The target, an HMA domain-containing protein from Flavobacteriales, posed a problem of mixed chemistry. Its site set phenylalanines and isoleucines, which tend to avoid water, beside acidic and polar groups, which need new partners when water is displaced.

Target sequence: MLFSVLTVQSVIGQETSTTITQEEKEELVNATFTVYGNCGMCKKRIEKAALSVDGVKEANWDVETKVLSVKFSDITFGENNYSINTVSEKIAAVGHDTQFNKASKDDYNALPGCCQYDRPENKTEEHNHNHKH

Starting minibinder, 93 residues: MEPEEAFERIEEIFERIERMADEAAGDEDPDRRQMMAANAAIVRRQIRRLRARGERDKALEIVRAILRVFEETDRDFDRFFDALDRLLKEMRQ

The predicted pose of the binder on its target:
């Protein structure tokens, strides 16, 4: 049995796995948002948190601009019903405020001292006997 | 609503999201607009993939849920975006 058996299966692209492979080709989507931090240890923590989300392939946080850039698999995010908010929430869960999510007081206070970026409004107000919230 | 009509409507809504993101700004809010567009693109591709796999009922379920959210929030992109994220969280469980 010659060439025709091999080649014909790929050409049709019907209900074979070859058809699915073409539509299942992973596309990396890029998204950016602000993440607050102040040092190289922050950079490692922020990027590690982003990369812990299944489907995130690259994460780069720029300490000077505060911009996190992530690249992620649209297939993996779609299958898990993840969104960019999933990444933002994970970063806030390790103590770093983002443009979209604030870290809890406990998570922020758990940061190493060199990673405790400025958050003056929330921390000062809470300690201050001020009930305006 | 008939399935074909639902699929056409969701496509129009995704196109409106894109246009509204372009038009809303005198001032560009690039992070929020990029996140909205990226999240919409993820959902749009998932719907397309489900249909290609023959999982048409599941695709239609997602489409109808999004159409309902859009109708409840059709005047405010921020409300729709937040409600869509909540819908995705519910579907994750």
């Amino acid at each position: 049995m010659l060439f025709s058996v091999l080649t014909v299966q790929s050409v049709i692209g019907q209900e074979t796995s070859t058809t699915i492979t073409q539509e299942e080709k992973e596309e990396l989507v890029n998204a950016t948002f602000t993440v607050y931090g102040n040092c190289g240890m922050c950079k490692k923590r922020i990027e590690k948190a982003a990369l812990s989300v299944d489907g995130v392939k690259e994460a780069n946080w720029d300490v000077e601009t505060k911009v996190l850039s992530v690249k992620f698999s649209d297939i993996t995010f779609g299958e898990n019903n993840y969104s960019i908010n999933t990444v933002s929430e994970k970063i806030a869960a390790v103590g770093h405020d983002t443009q979209f999510n604030k870290a809890s007081k406990d998570d922020y206070n758990a940061l190493p001292g060199c990673c405790q970026y400025d958050r003056p409004e929330n921390k000062t107000e809470e300690h201050n006997h001020n009930h305006k919230h | 609503m008939e399935p074909e009509e639902a699929f056409e409507r969701i496509e129009e809504i995704f196109e409106r999201i894109e246009r509204m993101a372009d038009e809303a700004a005198g001032d560009e809010d690039p992070d929020r607009r990029q996140m909205m567009a990226a999240n919409a693109a993820i959902v749009r591709r998932q719907i397309r993939r489900l249909r290609a796999r023959g999982e048409r009922d599941k695709a239609l379920e997602i489409v109808r849920a999004i159409l309902r959210v859009f109708e409840e929030t059709d005047r405010d992109f921020d409300r729709f975006f937040d409600a869509l994220d909540r819908l995705l969280k519910e579907m994750r469980q």

The binder met this surface with helices 2 and 4. A script chose the edits, and each candidate was built from and compared with the baseline, the best design up to that point. All structures and outcomes were a model's predictions, not laboratory measurements.

## Candidate 1: D85P

Binder D85, in helix 4, had hydrogen-bonded to target S83, touched N85 and sat near the negative charge of E89. D85P was predicted to be advantageous and became the baseline. Proline kept only the contact with target N85. Relief of charge repulsion probably outweighed both the lost hydrogen bond and proline's usual cost in a helix.

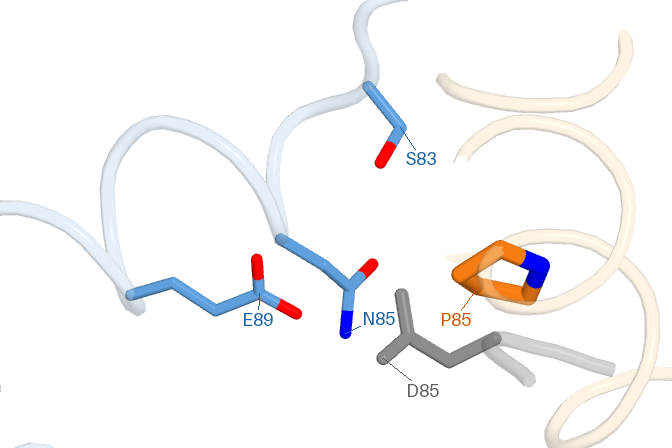
D85P, with the old side chain in gray, the new one in orange and target S83, N85 and E89 in blue. Each close-up shows one of several predicted models, with close polar atoms joined by dashes; the discussion ignores those that don't recur across predictions.

## Candidate 2: R49T, P85V, L88F

In helix 2, binder R49 had formed salt bridges with target E24 and E79, hydrogen-bonded to the E23 backbone and touched I75. Binder P85 and L88 had rested against target N85 and N81, respectively. The edits were predicted to diminish binding sharply. V85 still met target N85 and F88 met S83, but T49 held no lasting contact. Losing the arginine's network was a likely cause, though not an isolated one.

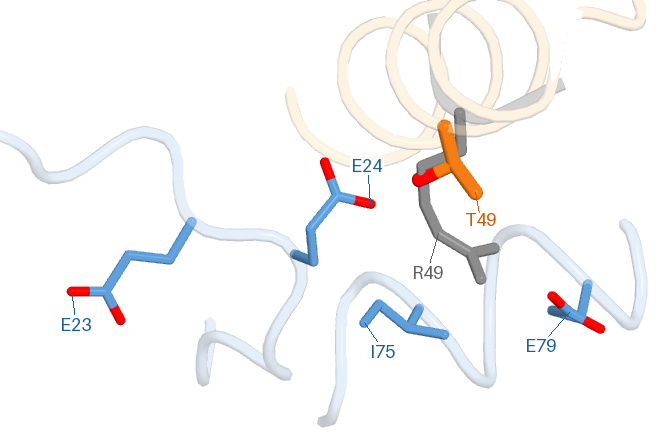
R49T beside target E23, E24, I75 and E79.

## Candidate 3: Q46R

Binder Q46, in helix 2, had lain against target G78 and E79. Q46R was predicted to be tolerated, without benefit, so the baseline stood. Arginine added hydrogen bonds to target N81 and the G78 backbone, but the binder shifted and its R49 traded target E24 for D74. Gains and losses may have cancelled.

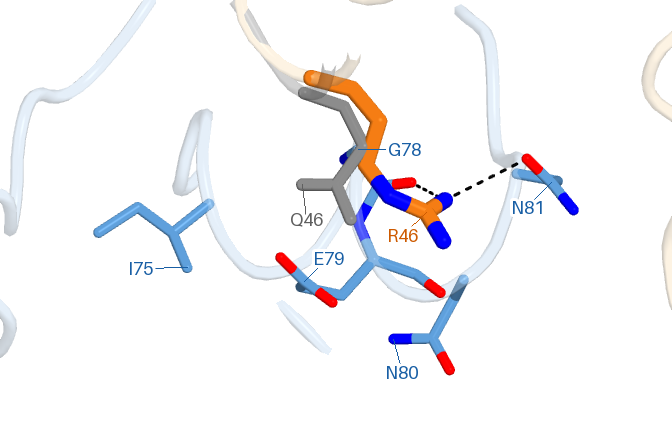
Q46R with target G78, E79 and N81 among its neighbors.

## Candidate 4: R49K

This edit kept the positive charge where binder R49 had engaged target E23, E24, I75 and E79. It was predicted to be severely damaging, and the binder could not be placed with confidence. Charge alone seemed insufficient, perhaps because lysine cannot match the spread of hydrogen bonds offered by arginine's flat guanidinium group.

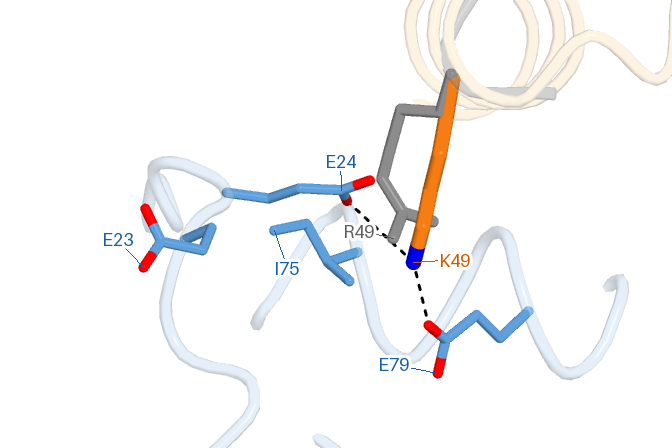
R49K near target E23, E24, I75 and E79.

## Candidate 5: I42W

Binder I42, in helix 2, had nestled against the rings of target F72 and F77. I42W was predicted to diminish binding greatly. No reliable arrangement of the complex emerged, suggesting that this nonpolar patch lacked room for tryptophan.

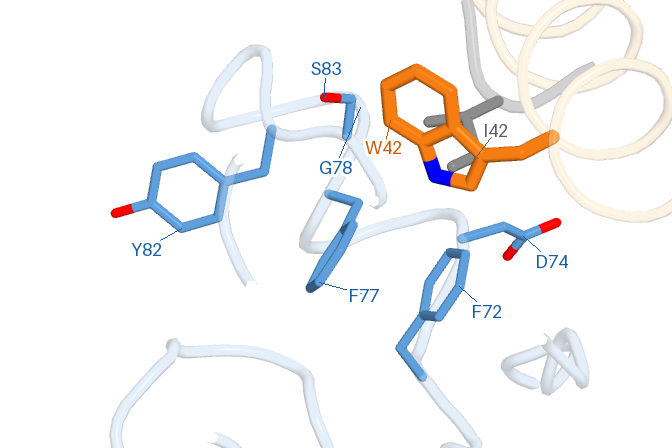
I42W amid target F72, D74, F77 and Y82.

## Candidate 6: M35I

Binder M35, in helix 2, had touched target I84, N85 and F100. M35I was predicted to boost binding and joined D85P in the baseline. Isoleucine retained target I84 and F100, while the binder shifted and its R49 exchanged salt bridges with target E24 and E79 for one with D74. A stiffer, branched side chain may have suited the nonpolar surface better.

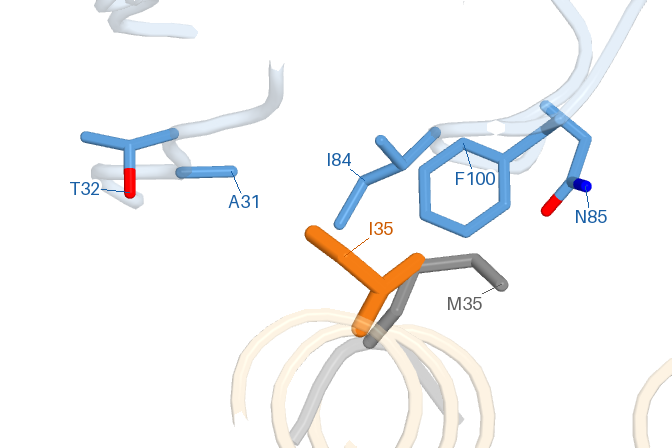
M35I facing target I84, N85 and F100.

## Candidate 7: I35M, Q46R, A83Q

Binder I35 had contacted target I84 and F100, and binder Q46 had contacted G78 and E79. A83, in helix 4, had no regular partner. The combination was predicted to be damaging. M35 kept the same neighbors, R46 added hydrogen bonds to target G78 and N81, and Q83 stayed unengaged. Undoing M35I seemed the likeliest cost, since Q46R alone had been neutral earlier.

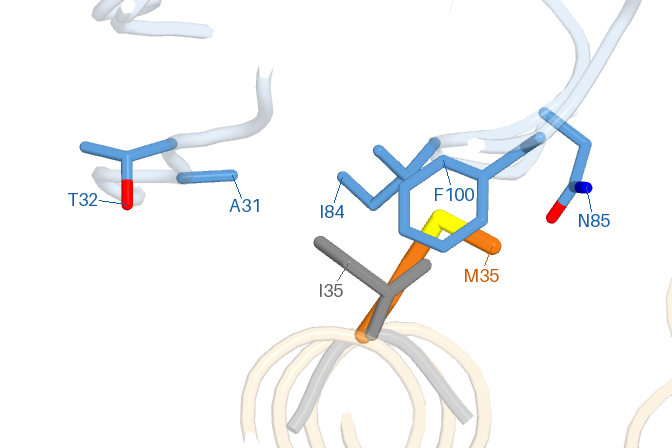
I35M alongside target I84, N85 and F100.

## Candidate 8: R32W

Binder R32, in helix 2, had only grazed target Q99 and F100. R32W was predicted to make little difference and was not kept. Tryptophan brushed target Q99, and a shift of the binder brought its R45 to target E23 and K25. Position 32 appeared too peripheral to contribute much.

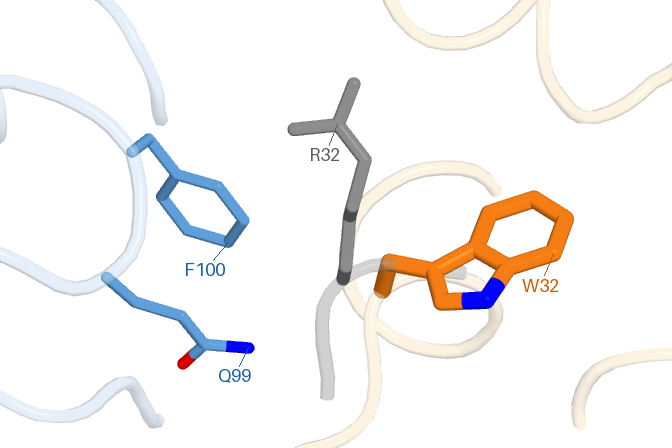
R32W next to target Q99 and F100.

## Candidate 9: I42S, P85T, L88M

Binder I42 had covered target F72 and F77, while P85 and L88 had met target N85 and N81. These edits were predicted to be highly damaging, and the binder's placement became uncertain. Small, polar serine would be a poor match for the aromatic patch, although the other edits could have contributed.

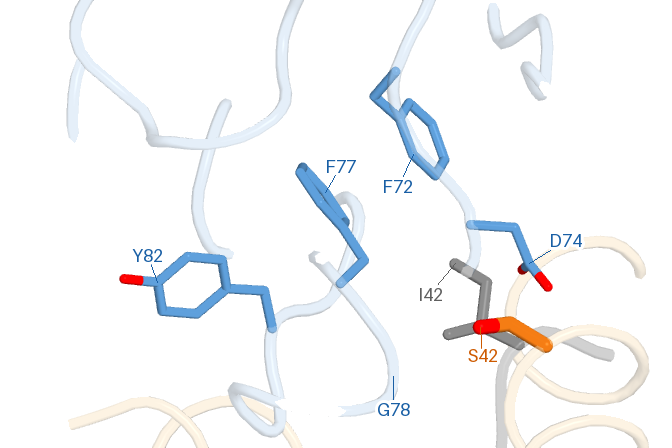
I42S, with the variant laid onto the earlier design's pose, near target F72, F77 and Y82.

## Candidate 10: L88Q

Binder L88, in helix 4, had leaned on target N81. L88Q was predicted to diminish binding. Glutamine instead hydrogen-bonded to the backbone of target Y82, which probably did not repay the lost packing and the cost of stripping water from an amide.

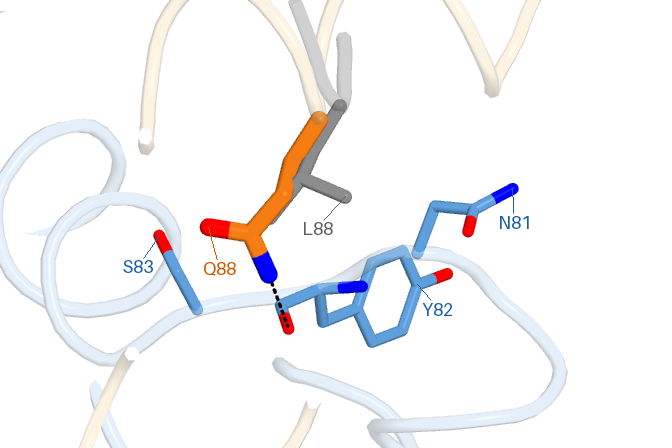
L88Q by target N81, Y82 and S83.

## Candidate 11: Q34R, Q46N, F81I

Binder Q34, in helix 2, had lacked a stable contact. Q46 had touched target G78 and E79, and F81, in helix 4, had touched target F100. The set was predicted to be tolerated, leaving the baseline unchanged. R34 hydrogen-bonded to target T32, and N46 to the backbone of target G78. I81 let go of target F100 as binder M36 reached it, so the changes may have balanced.

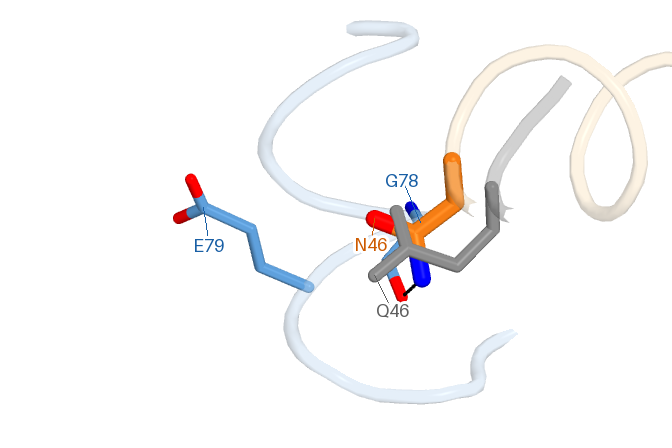
Q46N opposite target G78 and E79.

## Candidate 12: I35Y, N39V, R92N

Binder I35 had sat against target I84 and F100. N39, in helix 2, had hydrogen-bonded to target N85 and the I84 backbone, and R92, in helix 4, had run along target N80, N81 and Y82. The edits were predicted to diminish binding drastically, and no dependable complex resulted. Crowding by tyrosine, lost hydrogen bonds at valine and asparagine's short reach were all plausible causes.

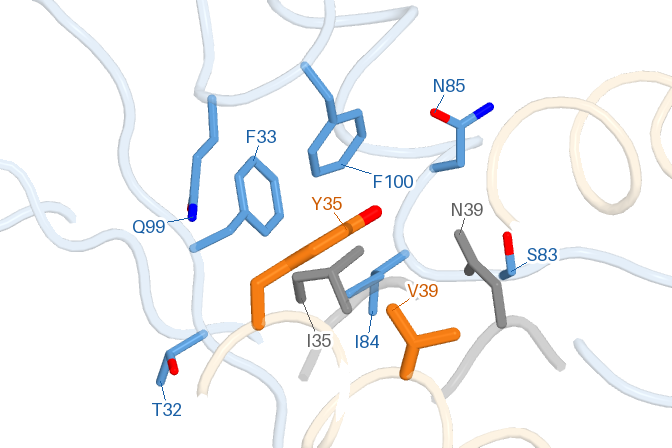
I35Y and N39V with target S83, I84, N85 and F100.

## Candidate 13: I10A

Binder I10, in helix 1, had made no sustained contact with the target. I10A was predicted to be neutral and was not carried forward. Alanine made none either, consistent with a position away from the interface.

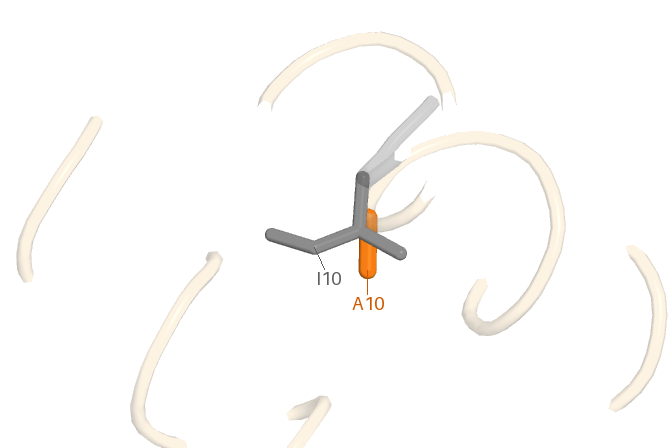
I10A, with no target residue close enough to be drawn.

## Candidate 14: D31N, I35M, Q46R

Binder D31, in helix 2, had skimmed target T34, Q99 and F100. I35 had met target I84 and F100, and Q46 had met target G78 and E79. This candidate was predicted to be damaging. Yet N31 hydrogen-bonded to target Q99, M35 added target N85, and R46 formed a salt bridge with target E79. Those gains did not explain the decline, which may have reflected methionine's return or binder R49 losing its bond to the target D74 backbone.

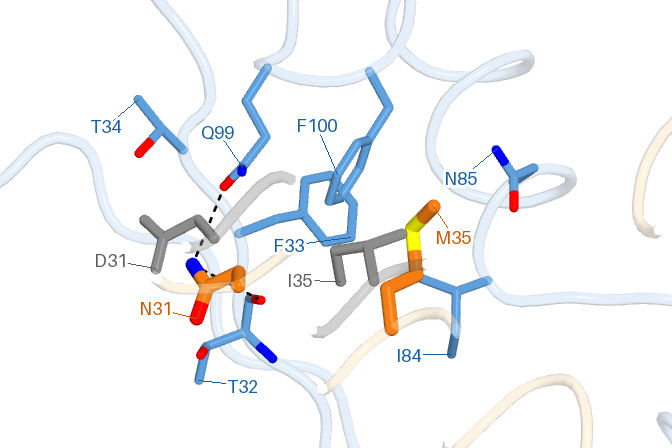
I35M and D31N near target T34, I84, Q99 and F100.

## Candidate 15: R45T, R53K, R92M

In helix 2, binder R45 and R53 had formed salt bridges with target D74 and E79, respectively. Binder R92 had lain along target N80 to Y82, hydrogen-bonding to the N81 backbone. The replacements were predicted to be strongly damaging. T45 hydrogen-bonded to target D74, K53 found no stable partner, and M92 touched target N80 and N81 without the backbone bond. Weaker charge pairing probably contributed.

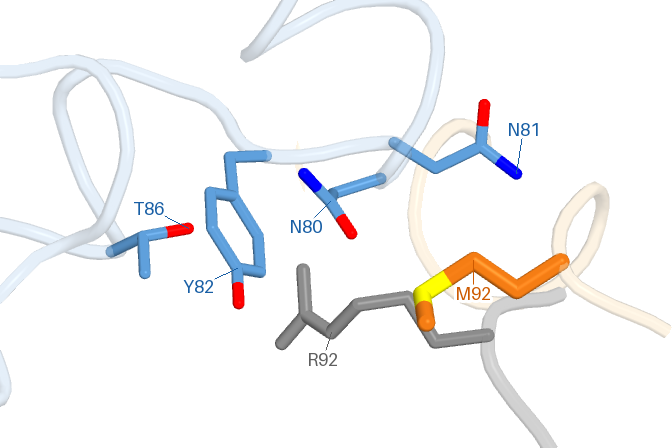
R92M beside target N80, N81, Y82 and T86.

## Candidate 16: D31S, R45E, P85V

Binder D31 had lightly touched target T34, Q99 and F100, R45 had paired with target D74, and P85 had met target N85. The edits were predicted to diminish binding steeply. S31 hydrogen-bonded to target Q99 and V85 retained N85, but E45 put a negative charge beside target D74. Turning attraction into repulsion was the most plausible explanation, though R45E was not tried alone.

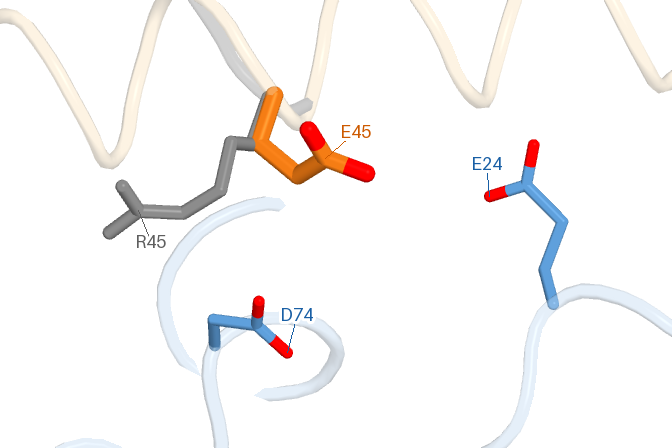
R45E, with the old binder laid onto the new pose, near target E24 and D74.

## Candidate 17: R92M

Binder R92, which had spanned target N80 to Y82 and bonded to the N81 backbone, was now edited alone. R92M was predicted to be damaging. Methionine touched target N81 and Y82 but could not donate that hydrogen bond, and binder R49 lost its bonds to target D74. Both losses may have mattered. The larger drop in candidate 15 suggested a further cost from R45T, R53K or both.

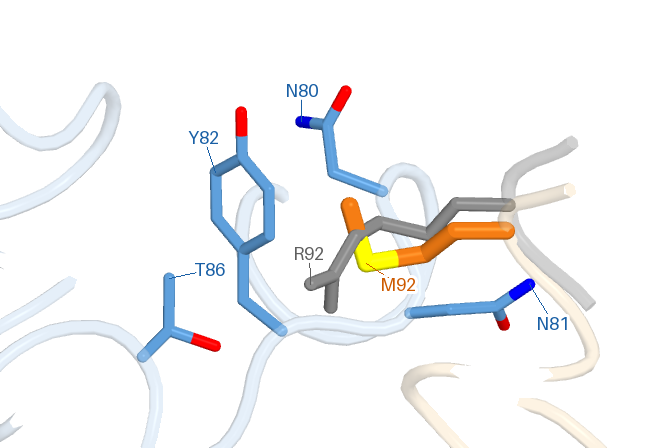
R92M along target N80, N81, Y82 and T86.

## Candidate 18: A38I, F77Y, R86K

Binder A38, in helix 2, had just reached target I84, while binder F77 and R86, in helix 4, had no persistent target contacts. Together the edits were predicted to boost binding, and all three entered the baseline. I38 settled against target A31 and I84, whereas binder Y77 and K86 remained unengaged. Filling spare nonpolar space was the likely benefit, but no edit could be credited individually.

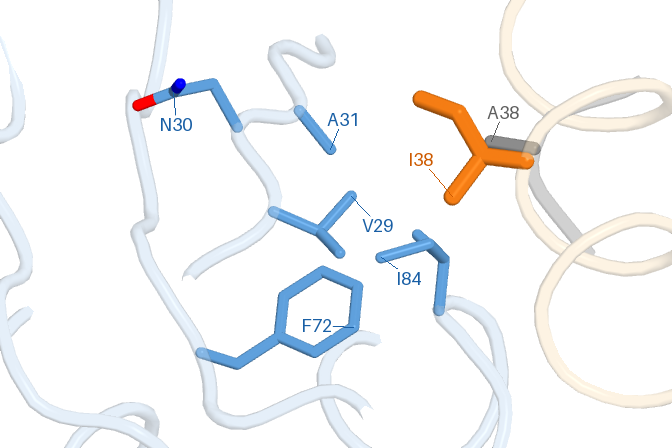
A38I among target V29, A31, F72 and I84.

## Candidate 19: N39R

Binder N39 had touched target S83 and hydrogen-bonded to N85 and the I84 backbone. N39R was predicted to be very damaging. Arginine bonded to target N81 instead, and the binder shifted, separating its R53 from target E79. The long side chain probably could not reproduce the close-range bonds of asparagine.

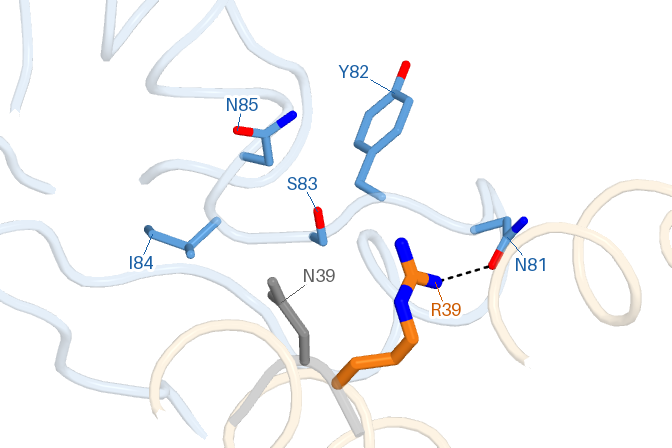
N39R with target N81, S83, I84 and N85.

## The final design and what the predictions favored

Candidate 18 was the best design overall. It carried M35I, A38I, F77Y, D85P and R86K, and was predicted to bind far better than the starting design.

Final sequence: MEPEEAFERIEEIFERIERMADEAAGDEDPDRRQIMAINAAIVRRQIRRLRARGERDKALEIVRAILRVFEETDRDYDRFFDALPKLLKEMRQ

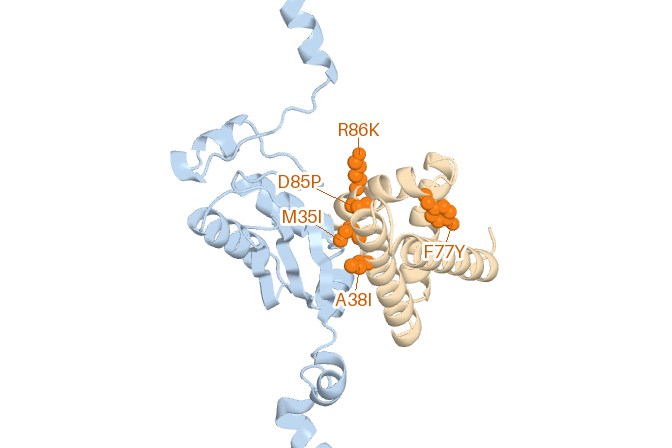
The whole final complex, with the target in pale blue, the binder in pale orange and side chains that differ from the start as orange spheres.

Along binder helix 2, the predictions favored medium-sized, branched nonpolar side chains: I35 against target I84 and F100, I42 against target F72 and F77, and probably I38 against target A31 and I84. Among these they favored a short amide, N39, bonding to target N85 and the I84 backbone. Farther along, binder R45, R49 and R53 supplied positive charge for target D74 and E79, and lysine was no substitute at position 49.

On helix 4, they favored uncharged proline over aspartate at position 85, leucine at 88 against target N81, and arginine at 92 to hydrogen-bond with target T86 and the N81 backbone.

The predictions argued against acidic side chains near target D74 or E89, much larger residues at binder positions 39 and 42, and giving up nonpolar packing for a polar group. An added hydrogen bond or salt bridge was not in itself a sign of a better design.